# Substitutions in a nanobody against a HicB-like antitoxin

The target is the HicB-like antitoxin of toxin-antitoxin system domain-containing protein from Anaerolinea sp.

Target sequence: MDAYTVILSPDPDSGGFAAIVPAMPGALTQGDDLAEALHNAAEVMSLWLEVAAERGQAPLAESPKLIADEVASVLEDRDAAGWDHEILLRMVTPEPDVVAA

Starting nanobody, numbered sequentially along its chain: QVQLQESGGGLEQAGDSLRLSCAASGLSPGDPVLGWFRQAPGKEREFVAYIDLFLDITYYTNSVKGRFTISRDNAKNTVYLQMNSLKPEDTAVYYCARIRFLFPKSPKVYSSYWGQGTQVTVSS

Backbone model:
């Protein structure tokens, strides 16, 4: 099972995080803290892969350009909201099987 | 590059139903989550509902849960908001938007793209 980049965008109000997966458009989730956001990201990535497989699709190839473009897009949205540019990147492996969900 | 156009607003009586439409064009694989927000006069714009077009997951703010249904047309890039059991407090301009961030606690759904809005007015 491959690991994929997850972008974590902190909520300036609550201390929680939005989680975005550049290689898996639509695998959006969140958590009240970093650990929960990463756990939920692993679960939504597994779901995304299941749906993608049913459609004969695969994750986008994770290149430096894919990651850089999505980071830039996230920072633009943070700017538009009036927020700082603090974000985190983590490598996350999808949950190994759906029975562990 | 996403272009969003709302339609279907109007004047209704409390208890009635109304369906809003959002025609989306220019969607890319990176923009798969669309949602509805509303803004009453003198109030902040608030989140109503979203749909993840890839996963077909939906989510609703508490005040509309059980009354509103967000859905999509499989044949078109169109998202609907079916509004049942309308109340005067549902009166607002309804906006369709691309969703970027999901946040916990008070779902703060943020988007950098908005439609022009469609007015919904519910009289008692």
């Amino acid at each position: 099972m491959d690991a994929y980049t997850v972008i974590l965008s902190p909520d300036p109000d609550s201390g929680g995080f939005a989680a975005i997966v550049p290689a898996m458009p639509g695998a959006l989730t969140q958590g009240d803290d970093l650990a929960e956001a990463l756990h939920n990201a692993a679960e939504v990535m597994s779901l995304w892969l299941e749906v993608a497989a049913e459609r004969g699709q695969a994750p986008l190839a994770e290149s430096p350009k894919l990651i850089a473009d999505e980071v830039a897009s996230v920072l633009e949205d943070r700017d538009a909201a009036g927020w700082d540019h603090e974000i985190l990147l983590r490598m996350v492996t999808p949950e190994p099987d759906v029975v562990a969900a | 590059q996403v272009q969003l156009q709302e339609s279907g607003g109007g004047l209704e009586q409390a208890g009635d139903s109304l369906r809003l439409s959002c025609a989306a064009s220019g969607l890319s694989p990176g923009d798969p989550v669309l949602g509805w927000f509303r803004q009453a006069p003198g109030k902040e714009r608030e989140f109503v509902a979203y749909i993840d077009l890839f996963l077909d997951i939906t989510y609703y703010t508490n005040s509309v849960k059980g009354r509103f249904t967000i859905s999509r047309d499989n044949a078109k890039n169109t998202v609907y908001l079916q509004m049942n059991s309308l109340k005067p407090e549902d009166t607002a301009v309804y906006y369709c938007a691309r969703i970027r961030f999901l946040f916990p606690k008070s779902p703060k759904v943020y988007s950098s793209y908005w439609g022009q809005g469609t007015q919904v007015t519910v009289s008692s």

All structures and binding effects here come from computation rather than measurement.

## 1. L102P

Problem: What happens when proline replaces the binder's Leu102 in CDR3?

Solution: L102P is predicted to weaken binding. Leucine rests against target Leu28 and Gln30, whereas proline reaches only Leu28. Neighboring binder Phe101 also loses target Asp77, Arg78 and Trp83, suggesting that proline's constrained backbone disturbs the loop. The starting design remains the incumbent, the best design so far.

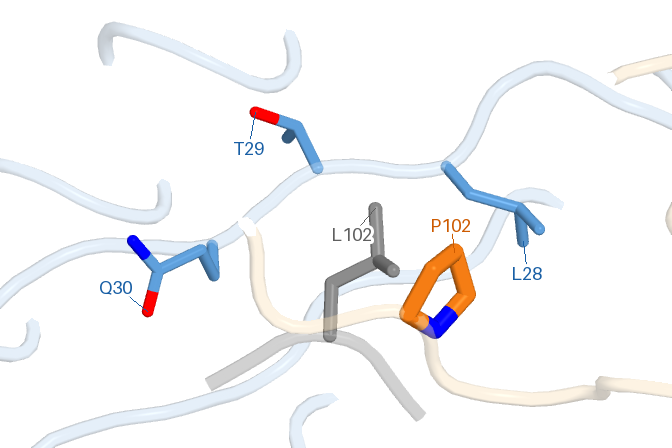
L102P beside target Leu28 and Gln30, with the old side chain in gray, the new one in orange and target residues in blue. These views use one predicted model apiece and draw its polar contacts as dashes; a bond that most other predictions lack is treated as absent in the text.

## 2. F101I

Problem: How does isoleucine fare in place of Phe101 in CDR3?

Solution: F101I is expected to hurt, so the incumbent stays. Phenylalanine spans target strand residues Ser9, Ala18 and Ile20, helix residues Val74, Asp77 and Arg78, and loop residue Trp83. Isoleucine keeps only Val74 and Asp77, and binder Arg98 and Arg100 lose their salt bridges to target Asp77. Hydrophobicity alone seems insufficient without the ring's reach.

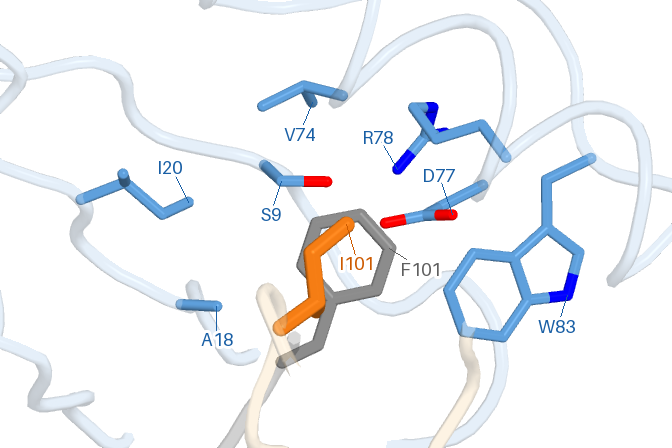
F101I among target Ala18, Ile20, Val74, Asp77 and Trp83.

## 3. R100Y

Problem: What does tyrosine do in place of Arg100 in CDR3?

Solution: Predicted binding is much weaker with R100Y, and the variant is dropped. Arginine forms salt bridges with Glu70 and Asp77 on a target helix and hydrogen bonds to its Ser73. Tyrosine merely lies against Asp77. Binder Phe101 also loses target Ala18 and Arg78, so the bulky ring may unsettle its neighbor.

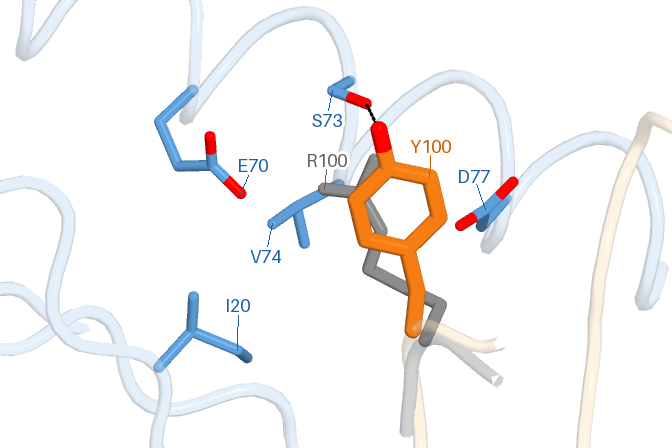
R100Y near target Glu70, Ser73 and Asp77.

## 4. G30Q and P104G

Problem: What follows from pairing G30Q in CDR1 with P104G in CDR3?

Solution: The pair is predicted to strengthen binding, and this variant becomes the incumbent. Binder Pro104 sits against target Gly16, Gln30, Gly31 and Asp32. Glycine trades that packing for a backbone hydrogen bond to target Gln30, perhaps allowed by its flexibility. Binder Gly30 only grazes target Pro25, while glutamine brushes a wider patch that includes Pro22 and Glu70. Neither substitution can be credited alone.

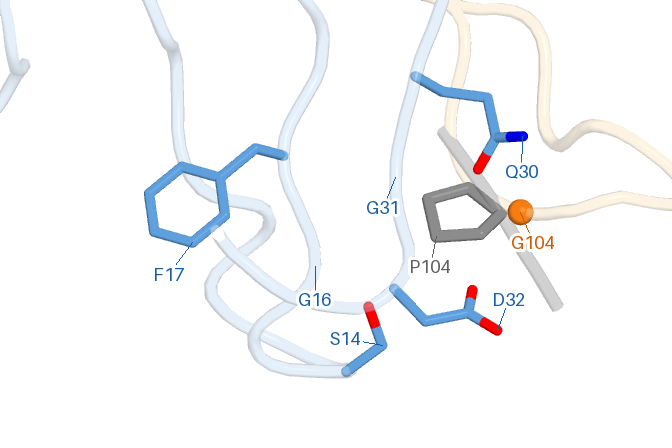
P104G beside target Gly16, Gln30, Gly31 and Asp32.

## 5. P32V

Problem: How does valine compare with Pro32 in CDR1?

Solution: P32V is expected to help and is carried forward. Proline touches target loop residues Pro25 and Gly26. Valine keeps only Pro25, but binder Gln30 now settles against target Glu70. The benefit may be indirect, with a less constrained backbone letting CDR1 adjust.

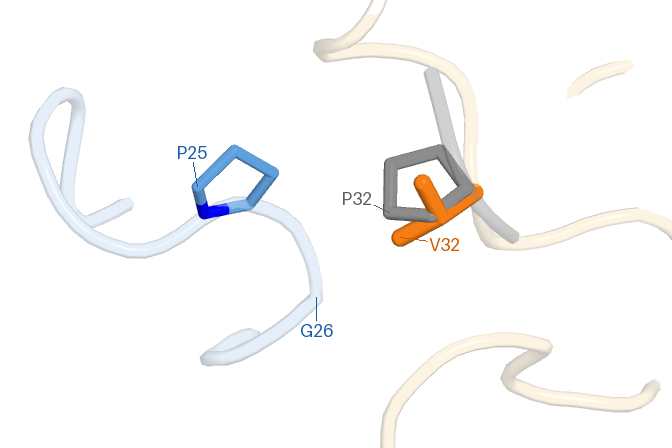
P32V next to target Pro25 and Gly26.

## 6. Q30Y

Problem: What if the binder's Gln30 in CDR1 becomes tyrosine?

Solution: Q30Y is predicted to be roughly neutral, so the incumbent keeps glutamine. Both side chains contact target Glu70. Tyrosine gives up a hydrogen bond to the backbone of target Pro22 and gains packing against Leu60 and Leu66, changes that plausibly cancel.

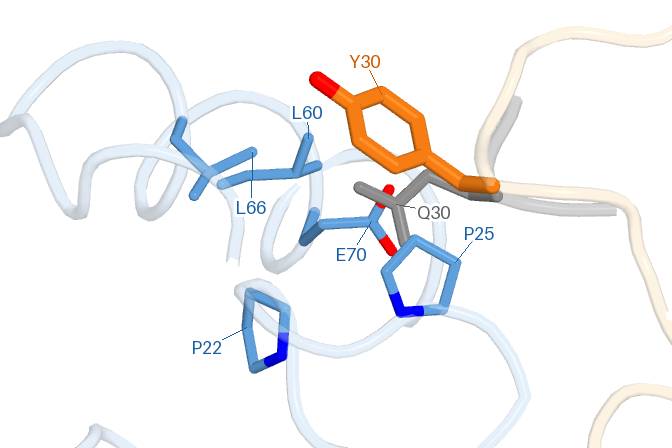
Q30Y with target Pro22, Leu60, Leu66 and Glu70.

## 7. D52N, L102P and Y110L

Problem: How does D52N in CDR2 combine with L102P and Y110L in CDR3?

Solution: The combination is predicted to be highly deleterious, and the incumbent stands. Binder Asn52 replaces packing on target Gly26 with a hydrogen bond to its backbone. Binder Pro102 loses target Leu28, and Leu110 keeps target Ala81 but loses Trp83. The salt bridges to target Asp77 also disappear. L102P probably contributes, given its earlier result alone, but its share is unknown.

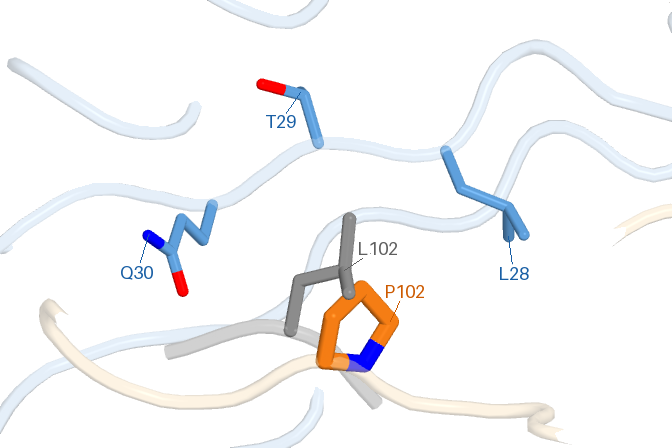
L102P near target Leu28, Thr29 and Gln30.

## 8. F54I, G104P and Y110L

Problem: What is the effect of F54I in CDR2 with G104P and Y110L in CDR3?

Solution: Predicted binding is weaker, and none of these is kept. Binder Phe54 covers target helix residues Trp48, Val51 and Ala52. The smaller isoleucine packs only against Trp48, though the backbone hydrogen bond to target Arg55 survives. Binder Pro104 swaps the hydrogen bond to target Gln30 back for packing, while Leu110 keeps target Ala81 and Trp83 and adds Asp77. Reduced helix coverage and the missing hydrogen bond are both plausible causes.

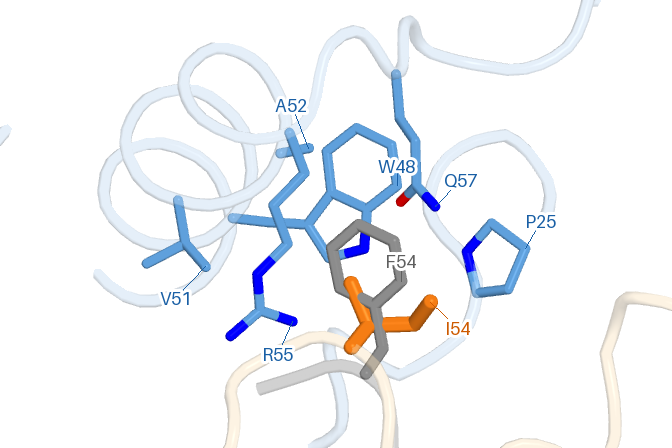
F54I beside target Trp48, Val51, Ala52 and Arg55.

## 9. V32F, L102Q and F103L

Problem: What happens with V32F in CDR1 plus L102Q and F103L in CDR3?

Solution: Together they are expected to hurt badly, leaving the incumbent in place. Binder Phe103 lies across target Pro10, Asp11, Phe17, Ala18 and Trp83, whereas leucine only skims the surface. The binder's polar Gln102 loses target Leu28, and Phe101 loses part of its site. Binder Phe32 adds target Gly26, apparently too little to offset the loosened CDR3.

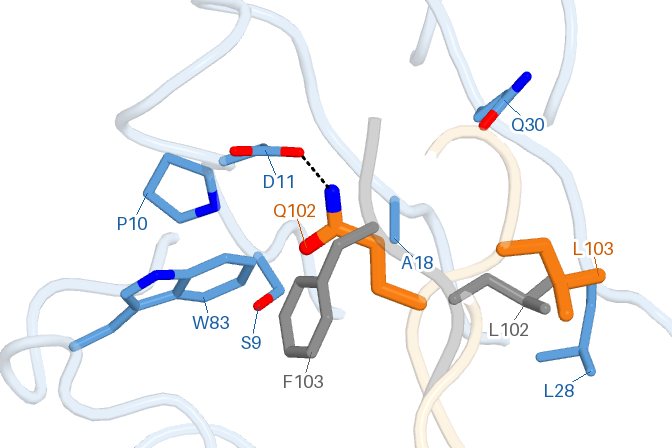
F103L and L102Q near target Asp11, Ala18 and Leu28, with the old binder laid onto the new pose.

## 10. S28T, P29I and S111A

Problem: What comes of S28T and P29I in CDR1 with S111A in CDR3?

Solution: This set is predicted to be beneficial, and all of it enters the incumbent. None of the new residues contacts the target steadily, and of the old ones only Pro29 grazes target Pro25. Instead, binder Asp31 gains packing on Pro25 and a backbone-to-backbone hydrogen bond with target Gly26, and binder Lys108 leans onto target Asp11. Binder Gln30 and Val32 lose their contacts. CDR1 may be repositioning, but the contacts do not reveal which substitution matters.

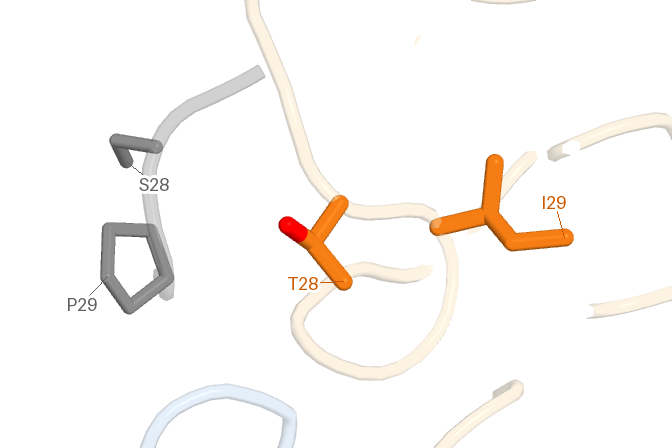
P29I and S28T with the old binder laid onto the new pose, and no target residue close enough to draw.

## 11. F54H and F103G

Problem: How does the binder respond to F54H in CDR2 and F103G in CDR3?

Solution: The pair is predicted to weaken binding sharply and is discarded. In the incumbent, Phe54 covers the target helix around Trp48, and Phe103 covers the strands around Phe17. The variant cannot be placed reliably on the target, so its contacts are unknown. A more polar ring and a deleted side chain could plausibly cost packing at both sites.

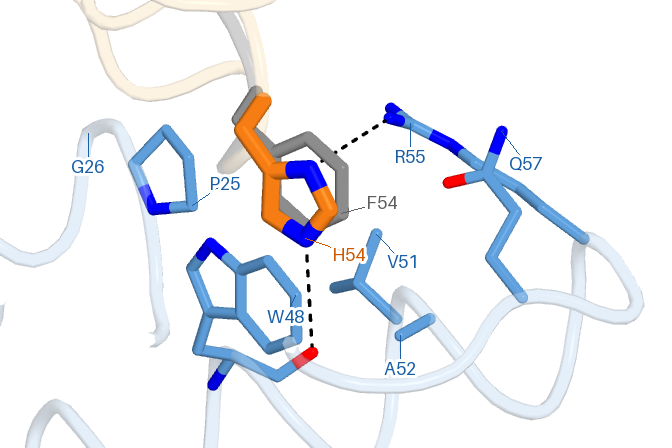
F54H with target Trp48, Val51, Ala52 and Arg55.

## 12. R100S

Problem: What does serine do in place of Arg100 in CDR3?

Solution: R100S is predicted to be essentially harmless, though no improvement, so the incumbent keeps arginine. Serine gives up the salt bridges to target Glu70 and Asp77 but hydrogen bonds to Asp77, and binder Arg98 gains a salt bridge to that same residue. With R100Y, Arg98 loses that bridge. A charge at position 100 therefore seems dispensable if a small polar residue lets a neighbor compensate.

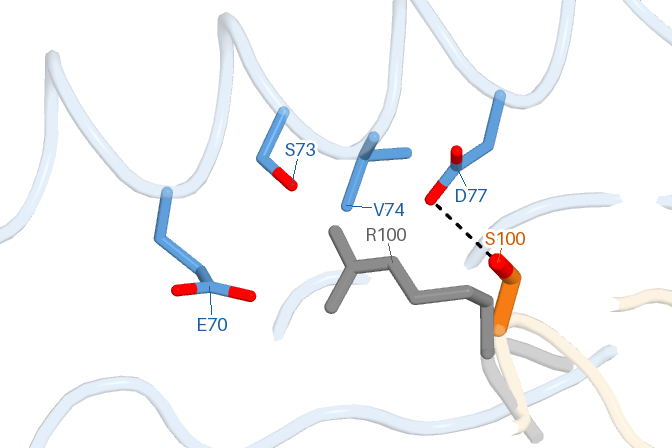
R100S beside target Glu70, Ser73 and Asp77.

## 13. L102I, F103E and K105R

Problem: What results from L102I, F103E and K105R, all in CDR3?

Solution: Predicted binding is far weaker, and the incumbent holds. Binder Ile102 still touches target Leu28, but Arg105 lacks lysine's salt bridge to target Glu36. Binder Glu103 hydrogen bonds to target Ser14, yet loses Pro10, Phe17 and Trp83 and brings a negative charge close to Asp11. Repulsion and lost packing probably both contribute.

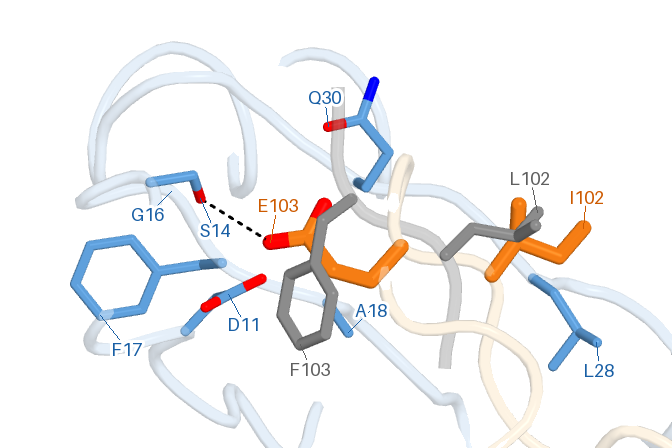
F103E and L102I among target Asp11, Ser14, Phe17 and Leu28.

## 14. F103M and K108L

Problem: How do F103M and K108L fare together in CDR3?

Solution: They are predicted to be very harmful and are not retained. Methionine keeps target Asp11, Phe17 and Ala18 but misses Pro10 and Trp83. Binder Lys108 forms salt bridges with target Asp11 and Asp13, while uncharged leucine finds no lasting contact. Either loss, or both, could explain the result.

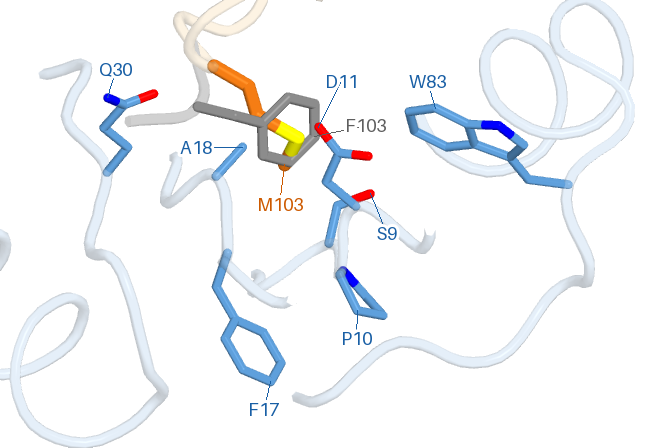
F103M near target Pro10, Asp11, Phe17, Ala18 and Trp83.

## 15. F101E

Problem: What if Phe101 in CDR3 becomes glutamate?

Solution: F101E is expected to hurt greatly, so phenylalanine stays. Glutamate hydrogen bonds to target Ser9 and still touches Ile20 and Val74, but loses Ala18, Arg78 and Trp83. Its charge also sits near target Asp77. A largely hydrophobic site bordered by an acid seems a poor home for a carboxylate.

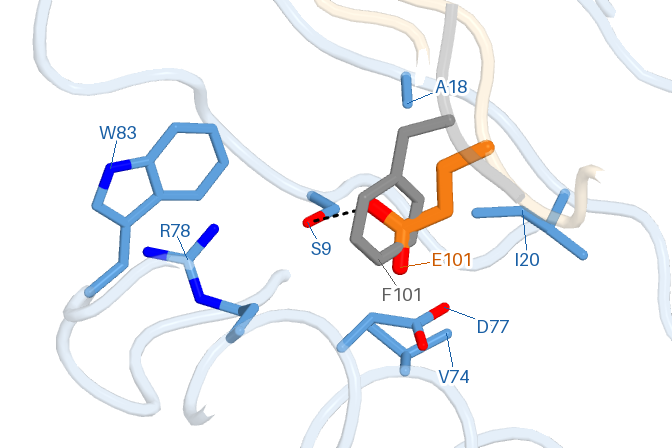
F101E among target Ser9, Ile20, Val74 and Asp77.

## 16. I57S and F103V

Problem: What is the effect of I57S in CDR2 with F103V in CDR3?

Solution: This pair is predicted to be strongly deleterious, and the incumbent is unchanged. Serine loses isoleucine's glancing contact with target Leu47. Valine reaches only target Asp11 and Ala18, and binder Asp31 lets go of target Pro25 and Gly26. Gains elsewhere, including a salt bridge from binder Asp56 to target Arg55, apparently cannot compensate. The missing ring is the likelier cause, though it is not tested alone.

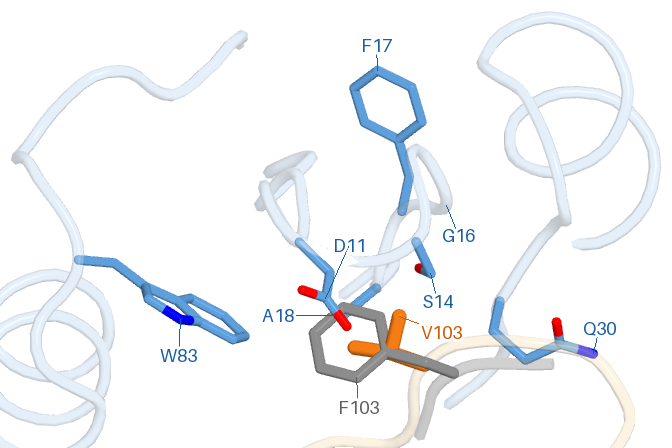
F103V beside target Asp11, Phe17, Ala18 and Trp83.

## What the predictions favor

The best design carries S28T, P29I, G30Q, P32V, P104G and S111A. Its interface is modelled with confidence, and its predicted binding is much stronger than that of the starting design.

Final sequence: QVQLQESGGGLEQAGDSLRLSCAASGLTIQDVVLGWFRQAPGKEREFVAYIDLFLDITYYTNSVKGRFTISRDNAKNTVYLQMNSLKPEDTAVYYCARIRFLFGKSPKVYASYWGQGTQVTVSS

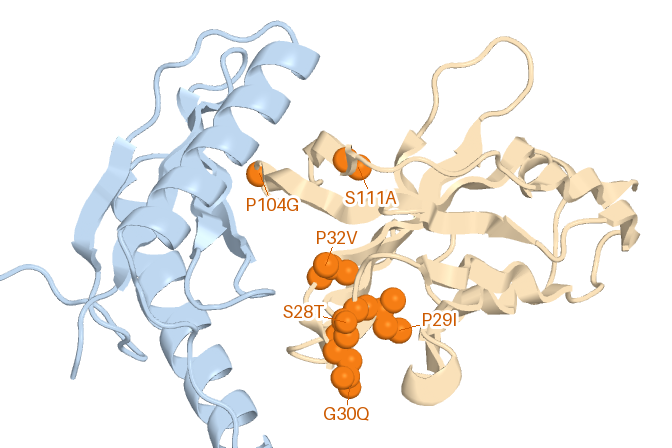
The final complex, with the target in pale blue, the binder in pale orange and side chains that differ from the start as orange spheres.

The predictions favor a hydrophobic CDR3 core, with binder Phe101 spanning the target's strands and helix, Leu102 on target Leu28, and Phe103 across the strands. Single substitutions support Phe101 and Leu102. Every variant that replaces Phe103 has much weaker predicted binding, although each carries other substitutions. In CDR2, Phe54 and Leu55 cover the helix around target Trp48, with Phe54 tested only in combinations and Leu55 untested.

Around that core, the favored design meets target acids with positive charges: binder Lys108 with Asp11 and Asp13, Lys105 with Glu36, and Arg100 with Glu70 and Asp77. Position 100 also accepts serine, and binder Tyr110 adds a hydrogen bond to the backbone of target Asp77. Each improving variant removes a loop proline, and binder Asp31 and Gly104 end up making backbone hydrogen bonds, which suggests that these loops benefit from room to adjust.

The predictions argue against proline at binder position 102, tyrosine at 100, and smaller or acidic replacements for the rings at 101 and 103.